Our target was a response regulator transcription factor from Sodaliphilus pleomorphus, with this sequence: MMPTRVTIILPNAVEAVGLRHIVEEVSTASVSCYAALDATTARVVSKSDWYVTDESTFTAHTSFFLPKKDKTIVLTHQSSQVESSPYLLSVNDPEEIVITNVRRLLDTQNDCKAQSKLTQRETSVLKLVANGLTNKMIADRLNISVNTVLSHRKNITAKLGIKSVSGLSVYAIMNGIISLPDA

We started from this 72-residue minibinder: DERLKKKMEFGLSFYMNRMVAAYEQIMKLREEARKTGSKEIKKEIKKKKREFQQLLQQYDSLKREYRRLFGQ

In silico complex, binder last:
């Protein structure tokens, strides 16, 4: 059984060292670090389980990263967004929040059965349900009928085995689809 | 074996139920804080969020071990 492979591509060495430490602290992953993505490196790391990079590197190499966005973490100076890919991880969050988010994201690939079971539309509906929108508001937001929203919710319930809105909200938090609300 | 699997599945359900209960308490406290503006209620919310995160860590740890033993 091969360990999870995490490839860090970050020109900032301090960030790379910090992220390597955090990944190794929360997992048994094999970590490889590179300052840049070139043709040789791209071939060597094309089969990694996770990628960690920054906004500039992601933008410069969209042909490499965009197909892999569901397993790519992008460091940002704005607020973390771990509910949709590519996942955004703020370098400004407190250490304990960064560690918690990295741990949950790395575990998400092992739980991707739940996310891979939901269609893109079902995931969008789940996110809005978890944010407290009514069926009518969801329908308006997604430009679909209320009956279609109800059909998606029925399918989500069947796939997850979770009937309550609170349970769906907790599920969404556990899988990085939404964040636990602030006070 | 089958006994261990069921014991771990019970543990996962236990942590999930505790997280749901904590989440509901957070949402109730948030509504109360919006109505009153109380700093004490906001501090209680932070305490409950920490409790939720601890439960999540316990759930994730048990889930990881469960997957190692019984998953693909």
């Amino acid at each position: 059984m091969m360990p999870t492979r995490v490839t860090i591509i970050l020109p900032n060495a301090v960030e790379a060292v910090g992220l390597r430490h955090i990944v190794e602290e929360v997992s048994t992953a094999s970590v490889s670090c590179y300052a840049a993505l070139d043709a040789t490196t791209a071939r060597v790391v094309s089969k990694s389980d996770w990628y960690v990079t920054d906004e500039s590197t992601f933008t410069a190499h969209t042909s490499f990263f965009l197909p892999k966005k569901d397993k790519t973490i992008v460091l940002t100076h704005q607020s973390s967004q771990v509910e949709s890919s590519p996942y955004l991880l703020s370098v400004n969050d407190p250490e304990e929040i960064v560690i918690t988010n990295v741990r949950r994201l790395l575990d998400t690939q092992n739980d991707c059965k739940a996310q891979s079971k939901l269609t893109q539309r079902e995931t969008s509906v789940l996110k809005l349900v978890a944010n407290g929108l009514t069926n009518k508001m969801i329908a308006d937001r997604l430009n679909i009928s209320v009956n279609t929203v109800l059909s998606h919710r029925k399918n989500i319930t069947a796939k997850l085995g979770i009937k309550s809105v609170s349970g769906l909200s907790v599920y969404a938090i556990m899988n990085g689809i939404i964040s636990l609300p602030d006070a | 074996d089958e006994r261990l699997k069921k014991k771990m599945e019970f543990g996962l359900s236990f942590y999930m139920n505790r997280m749901v209960a904590a989440y509901e308490q957070i949402m109730k406290l948030r509504e109360e804080a919006r109505k009153t503006g109380s700093k004490e209620i906001k501090k209680e919310i932070k305490k409950k969020k920490r409790e939720f995160q601890q439960l999540l860590q316990q759930y994730d740890s048990l889930k990881r071990e469960y997957r190692r033993l019984f998953g693909q």

Every structure and binding effect here was computed, and none was measured.

The first candidate was Leu56Val, and when it was applied to the binder, predicted binding went down. Leu56, on the binder's second helix, rested against the target's Met174. Valine still reached that methionine, but the binder's Met16 lost its own contact with it. Perhaps the shorter side chain disturbed how the hydrophobic residues fitted together there. The starting design remained the parent.

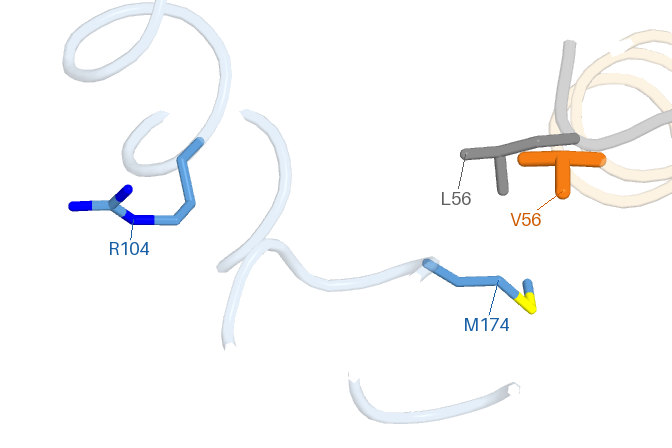
Leu56Val is shown beside target Arg104 and Met174, with the old side chain in gray, the new one in orange and the target's residues in blue. Here and below, any dashes link polar atoms that lie close in one sampled model; a bond that most other predictions lack is treated as absent in the text.

Next came Leu56Thr, which I'd call a predicted loser for binding the target. Threonine also stayed against the target's Met174, but the binder shifted, and its Met16 again came away from that residue. A small, partly polar side chain was probably a poor substitute for leucine beside a greasy methionine.

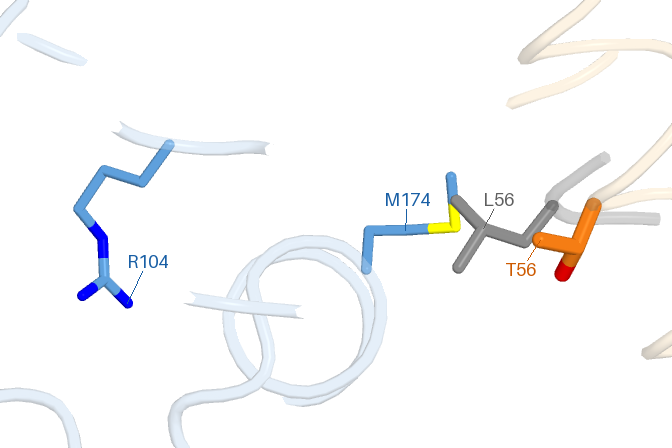
Here is Leu56Thr, with the target's Arg104 and Met174.

Our calculations indicated that Lys63Glu/Arg67Lys disfavored complex formation with the target. Both positions lay on the binder's second helix. Position 63 had no lasting contact as lysine or glutamate, while Arg67 had only grazed the target's Asp107 and Asn110, a touch that lysine lost. The binder also moved. Reversing a charge near an acidic stretch of the target might have mattered, but such faint contacts did not explain the result, and neither mutation was tested alone.

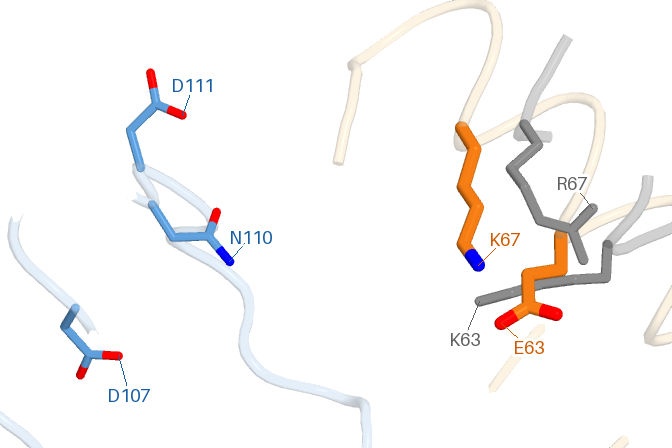
Lys63Glu/Arg67Lys appears with target Asp107, Asn110 and Asp111.

Seemingly, the Leu56Ile variant's modelled affinity was lower than the parent's. Isoleucine kept the contact with the target's Met174, yet the binder settled differently. Isoleucine is as large as leucine and similarly hydrophobic, so I would infer that shape mattered. Like valine and threonine, it branches right next to the backbone, which suits a helix less well and puts its bulk in a different place. Leucine stayed.

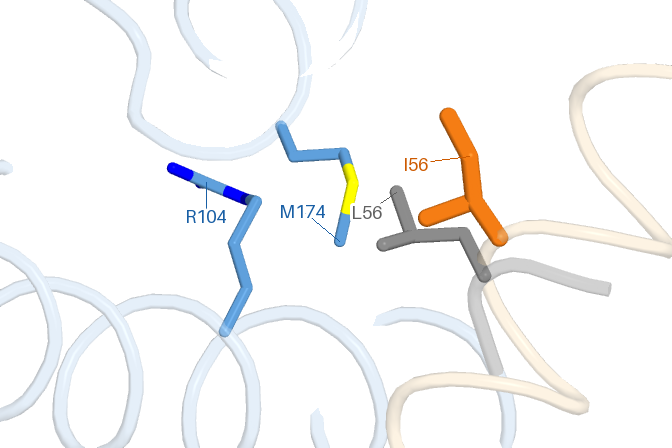
This view shows Leu56Ile alongside target Arg104 and Met174.

Glu24Asp/Gln57Asp, when compared with the parent, produced roughly equivalent predicted binding. Glu24, on the binder's first helix, both lay against the target's Ser166 and hydrogen-bonded to it. The shorter aspartate kept the hydrogen bond and gave up the packing. Position 57, on the second helix, had no regular partner before or after. Keeping the bond may have been enough, but neither mutation was carried forward.

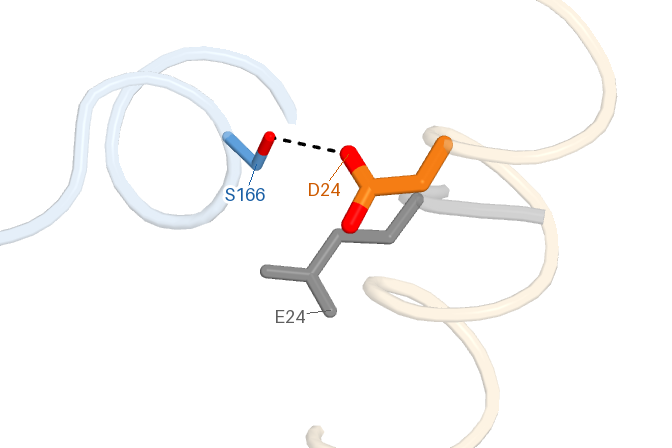
Glu24Asp is drawn with the target's Ser166.

Let's talk about Lys49Arg, which was predicted to help binding. Lys49, on the binder's second helix, already addressed a target loop, touching Leu180, hydrogen-bonding to the backbone of Pro181 and forming a salt bridge with Asp182. Arginine kept all that, added a hydrogen bond to the backbone of Leu180 and lay against Asp182. Its broad guanidinium group can donate hydrogen bonds in several directions, which plausibly suited a loop with exposed carbonyls. Elsewhere, the binder's Met27 met the target's Pro181, while its Tyr23 and Ile26 let go of Leu180. This candidate became the parent.

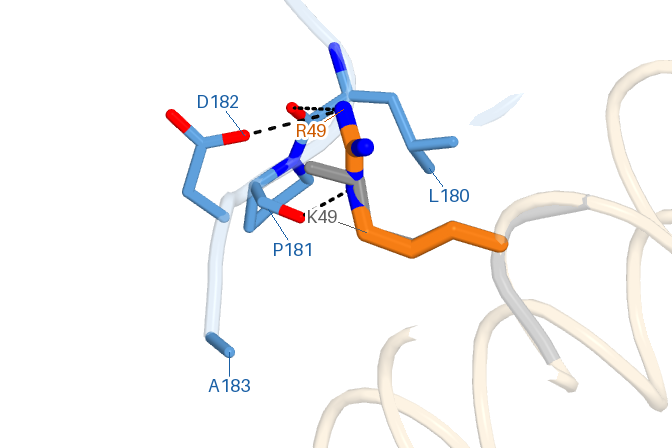
Lys49Arg is shown with target Leu180, Pro181, Asp182 and Ala183, with the old binder laid onto the new pose.

When Tyr23Leu/Leu56Met was applied to that new parent, computed binding went down. Tyr23, on the binder's first helix, had spanned the target's Ser166, Ser169, Val170, Ile173 and Pro181, and leucine reached all but Ser166. Methionine at 56 still met the target's Met174. The binder shifted, its Met19 and Gln53 picking up target Val170 and Leu180 respectively, while its Met16 lost Met174. Either mutation could have been responsible, and both were dropped.

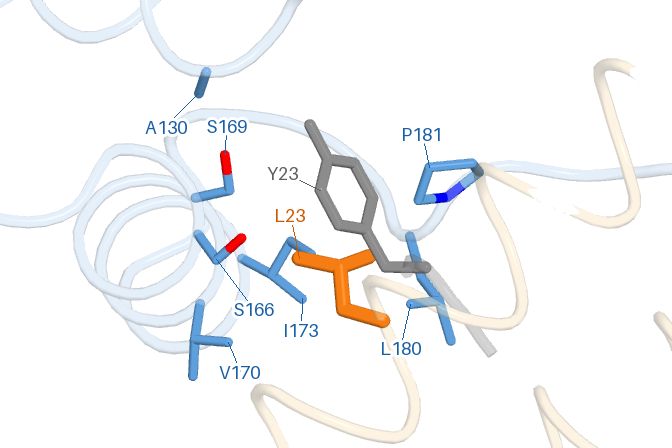
Tyr23Leu appears among target residues including Ser166, Ser169, Val170, Ile173 and Pro181.

I'd call Val20Asp/Ile45Phe a loser for predicted binding, and by a wide margin. Val20, on the binder's first helix, had sat against the target's Ser166 and Val170, whereas aspartate only brushed Val170. On the second helix, phenylalanine at 45 kept isoleucine's contact with target Ala183 and added Asp182. The binder moved, and its Met16, Glu24 and Arg49 each lost some packing. I suspect the cost of putting a charge against hydrophobic Val170, although the bulkier ring at 45 could have contributed.

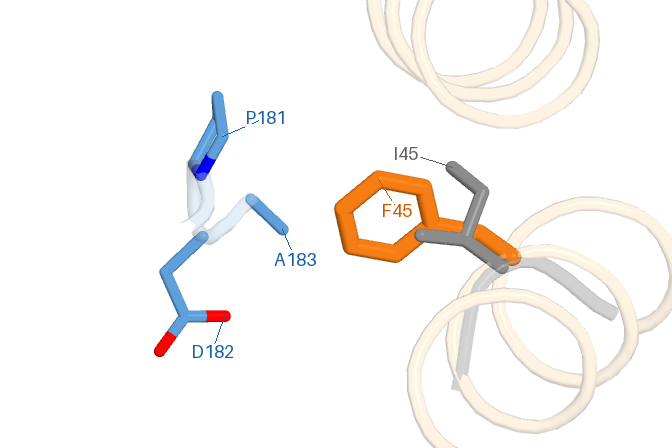
Ile45Phe is shown near target Pro181, Asp182 and Ala183, with the old binder superimposed on the new pose.

Our calculations indicated that Lys28Gly was about neutral toward complex formation. This position on the binder's first helix did not engage the target with either residue. Glycine generally destabilizes helices, but no clear penalty showed up here, and the parent kept its lysine.

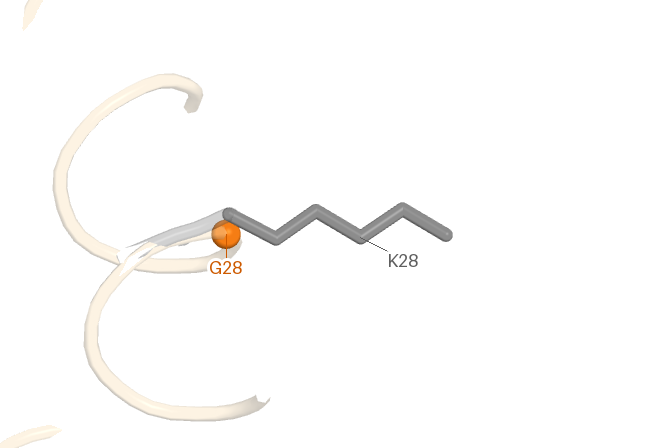
Lys28Gly is shown with no target residue close enough to draw.

The Val20Ala variant's predicted affinity seemed lower than the parent's. Alanine only skimmed the target's Ser166 and Val170, where valine had fitted snugly, and the binder's Tyr23 lost touch with Val170 too. The binder's Met19 reached Val170 and its Arg67 formed a salt bridge with target Asp111, but these gains evidently did not compensate. Together with the aspartate candidate, this suggested that position 20 needed enough nonpolar bulk to fill the space.

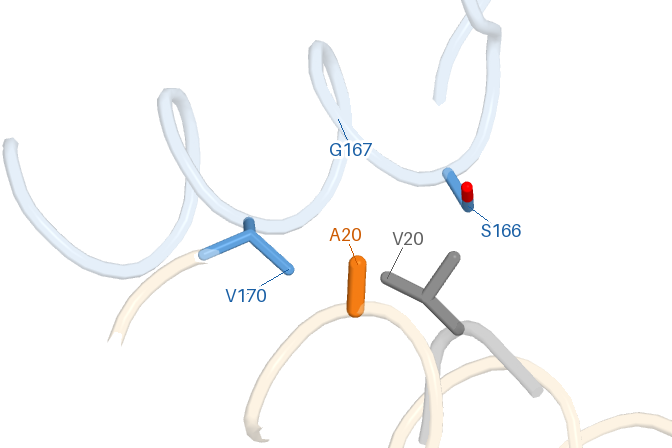
Here is Val20Ala, beside target Ser166, Gly167 and Val170.

Phe52Ser, compared with the parent, produced far looser modelled binding. From the binder's second helix, the phenylalanine ring had bridged the target's Val170, Ile173 and Leu180, and serine retained only Leu180. The binder changed position, its Arg49 no longer lay against target Asp182, and its Lys63 gained a hydrogen bond to target Asn175. The likely trouble was that a small polar residue left a hydrophobic patch largely uncovered.

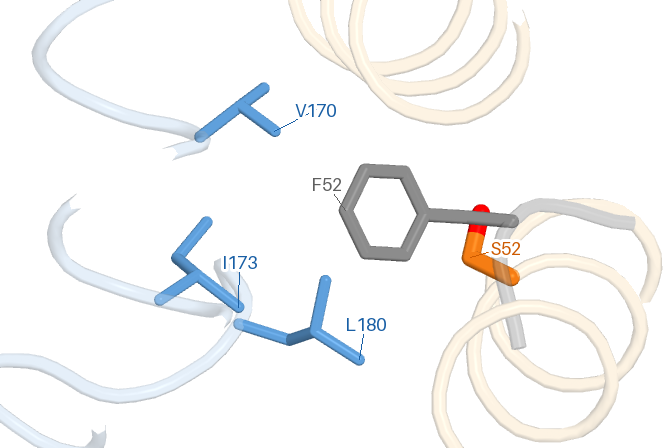
Phe52Ser is drawn with the target's Val170, Ile173 and Leu180.

Let's talk about Gln72Tyr, which left predicted binding essentially unchanged. This was the binder's C-terminal residue, in a loop, and neither glutamine nor tyrosine held on to the target. An aromatic ring with no partner presumably had little to offer, and it was not kept.

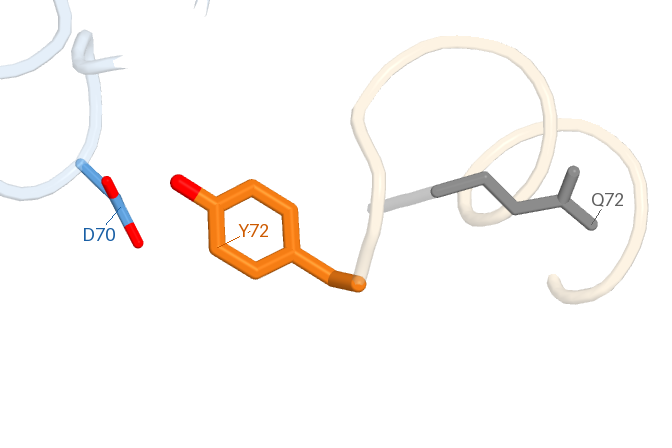
Gln72Tyr appears with target Asp70, with the old binder overlaid on the new pose.

When Ala33Tyr/Tyr59Trp was applied to the binder, expected binding went up. On the first helix, Ala33 had made no lasting contact, while the longer tyrosine reached the target's Ala183. On the second, tryptophan took over from Tyr59 against target Met174, offering a broader aromatic face of the kind methionine often favors. The binder's Gln53 and Leu56 also gained contacts with target Ile97 and Arg104 respectively, though its Arg64 came near the like-charged Arg103. Either mutation, or both, could have supplied the gain, and the pair went into the new parent.

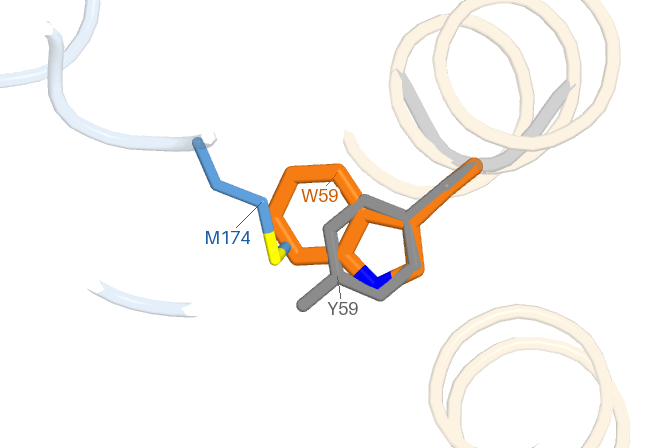
Tyr59Trp is shown beside target Met174, with the old binder laid onto the new pose.

I'd call Met16Phe a predicted winner for binding the target. Met16, on the binder's first helix, had touched the target's Val170 and Met174. Phenylalanine held both and extended to Ile162 and Gly167. A rigid, flat ring probably covered this nonpolar surface more fully, particularly at the glycine, where the lack of a side chain leaves room for a close approach. This candidate became the parent.

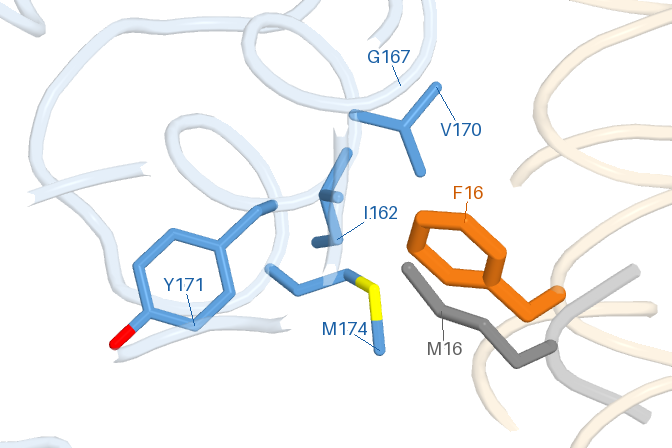
Met16Phe appears with target Ile162, Gly167, Val170, Tyr171 and Met174.

Our calculations indicated that Gln58Glu made little difference to complex formation. Although it sat next to Trp59 on the binder's second helix, position 58 had no consistent contact with the target in either form. The added negative charge presumably faced solvent, and the parent stayed as it was.

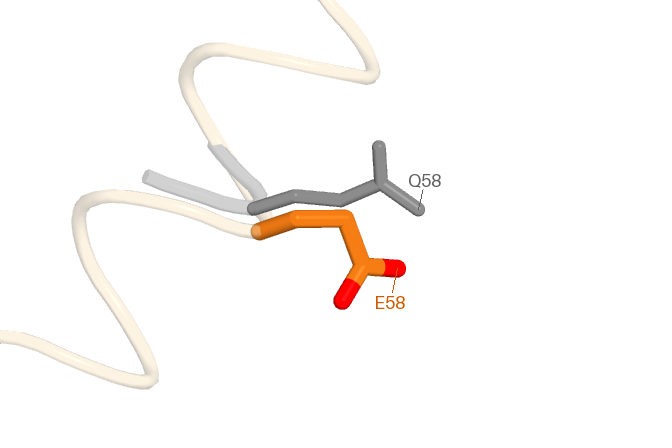
Gln58Glu is drawn without target residues, as none lies near enough.

Seemingly, the Tyr23Asn variant's computed affinity was far lower than the parent's. In this parent, the binder's Tyr23 lay across the target's Ser166, Ser169, Val170, Ile173 and Pro181 and hydrogen-bonded to Ser169. Asparagine managed only a hydrogen bond to Ser166 and a contact with Val170. The binder shifted, gaining backbone hydrogen bonds to Ser166 but losing the one from its Glu24 side chain, while its Met27 and Tyr33 parted from target Pro181 and Ala183. As the leucine candidate had also fared worse, I would infer that tyrosine's full reach helped seat the binder across the target's helix and loop. Tyrosine stayed.

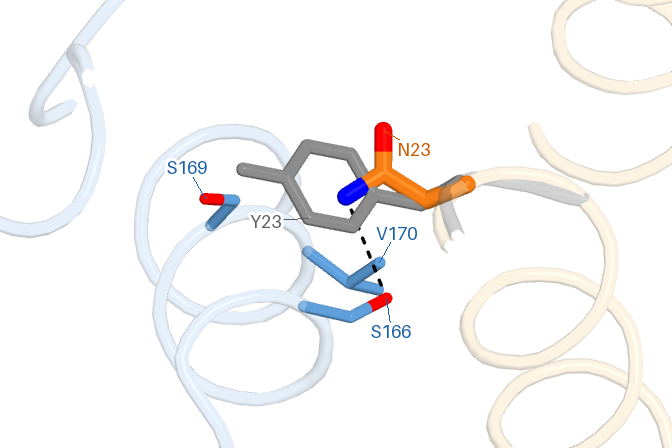
Tyr23Asn is shown with target Ser166, Ser169 and Val170, with the old binder superimposed on the new pose.

The best design overall carried Met16Phe/Ala33Tyr/Lys49Arg/Tyr59Trp. It was predicted to bind far better than the starting design, with a confidently modelled interface, and this was its sequence: DERLKKKMEFGLSFYFNRMVAAYEQIMKLREEYRKTGSKEIKKEIKKKRREFQQLLQQWDSLKREYRRLFGQ

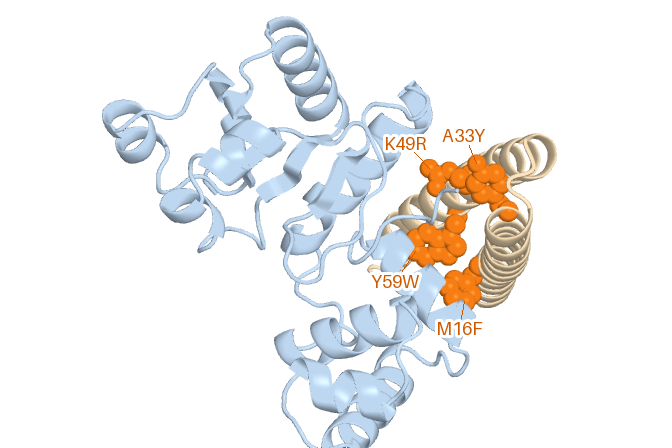
The whole final complex is shown with the target in pale blue, the binder in pale orange and the side chains that differ from the start as orange spheres.

So what did this target want from a binder? The predictions favored generous hydrophobic cover over its Val170, Ile173, Met174 and Leu180. On the binder, that meant phenylalanine at 16 and 52, tyrosine at 23, valine at 20 and leucine at 56. Tryptophan at 59 and tyrosine at 33 were favored as a pair. At the target loop from Leu180 to Asp182, the predictions preferred arginine at binder position 49, able to engage both the backbone and the acidic side chain, while either glutamate or aspartate at 24 could hydrogen-bond to target Ser166.

The predictions argued against small polar replacements for the binder's rings at 23 and 52, against shrinking Val20 and probably against charging it, and against side chains that branch next to the backbone at 56. Changing Lys63 and Arg67 together was also disfavored, and the mutations at 28, 58 and 72, which had no target partner, offered nothing. The favored candidates kept the existing anchors and used larger side chains to reach a little more of the target.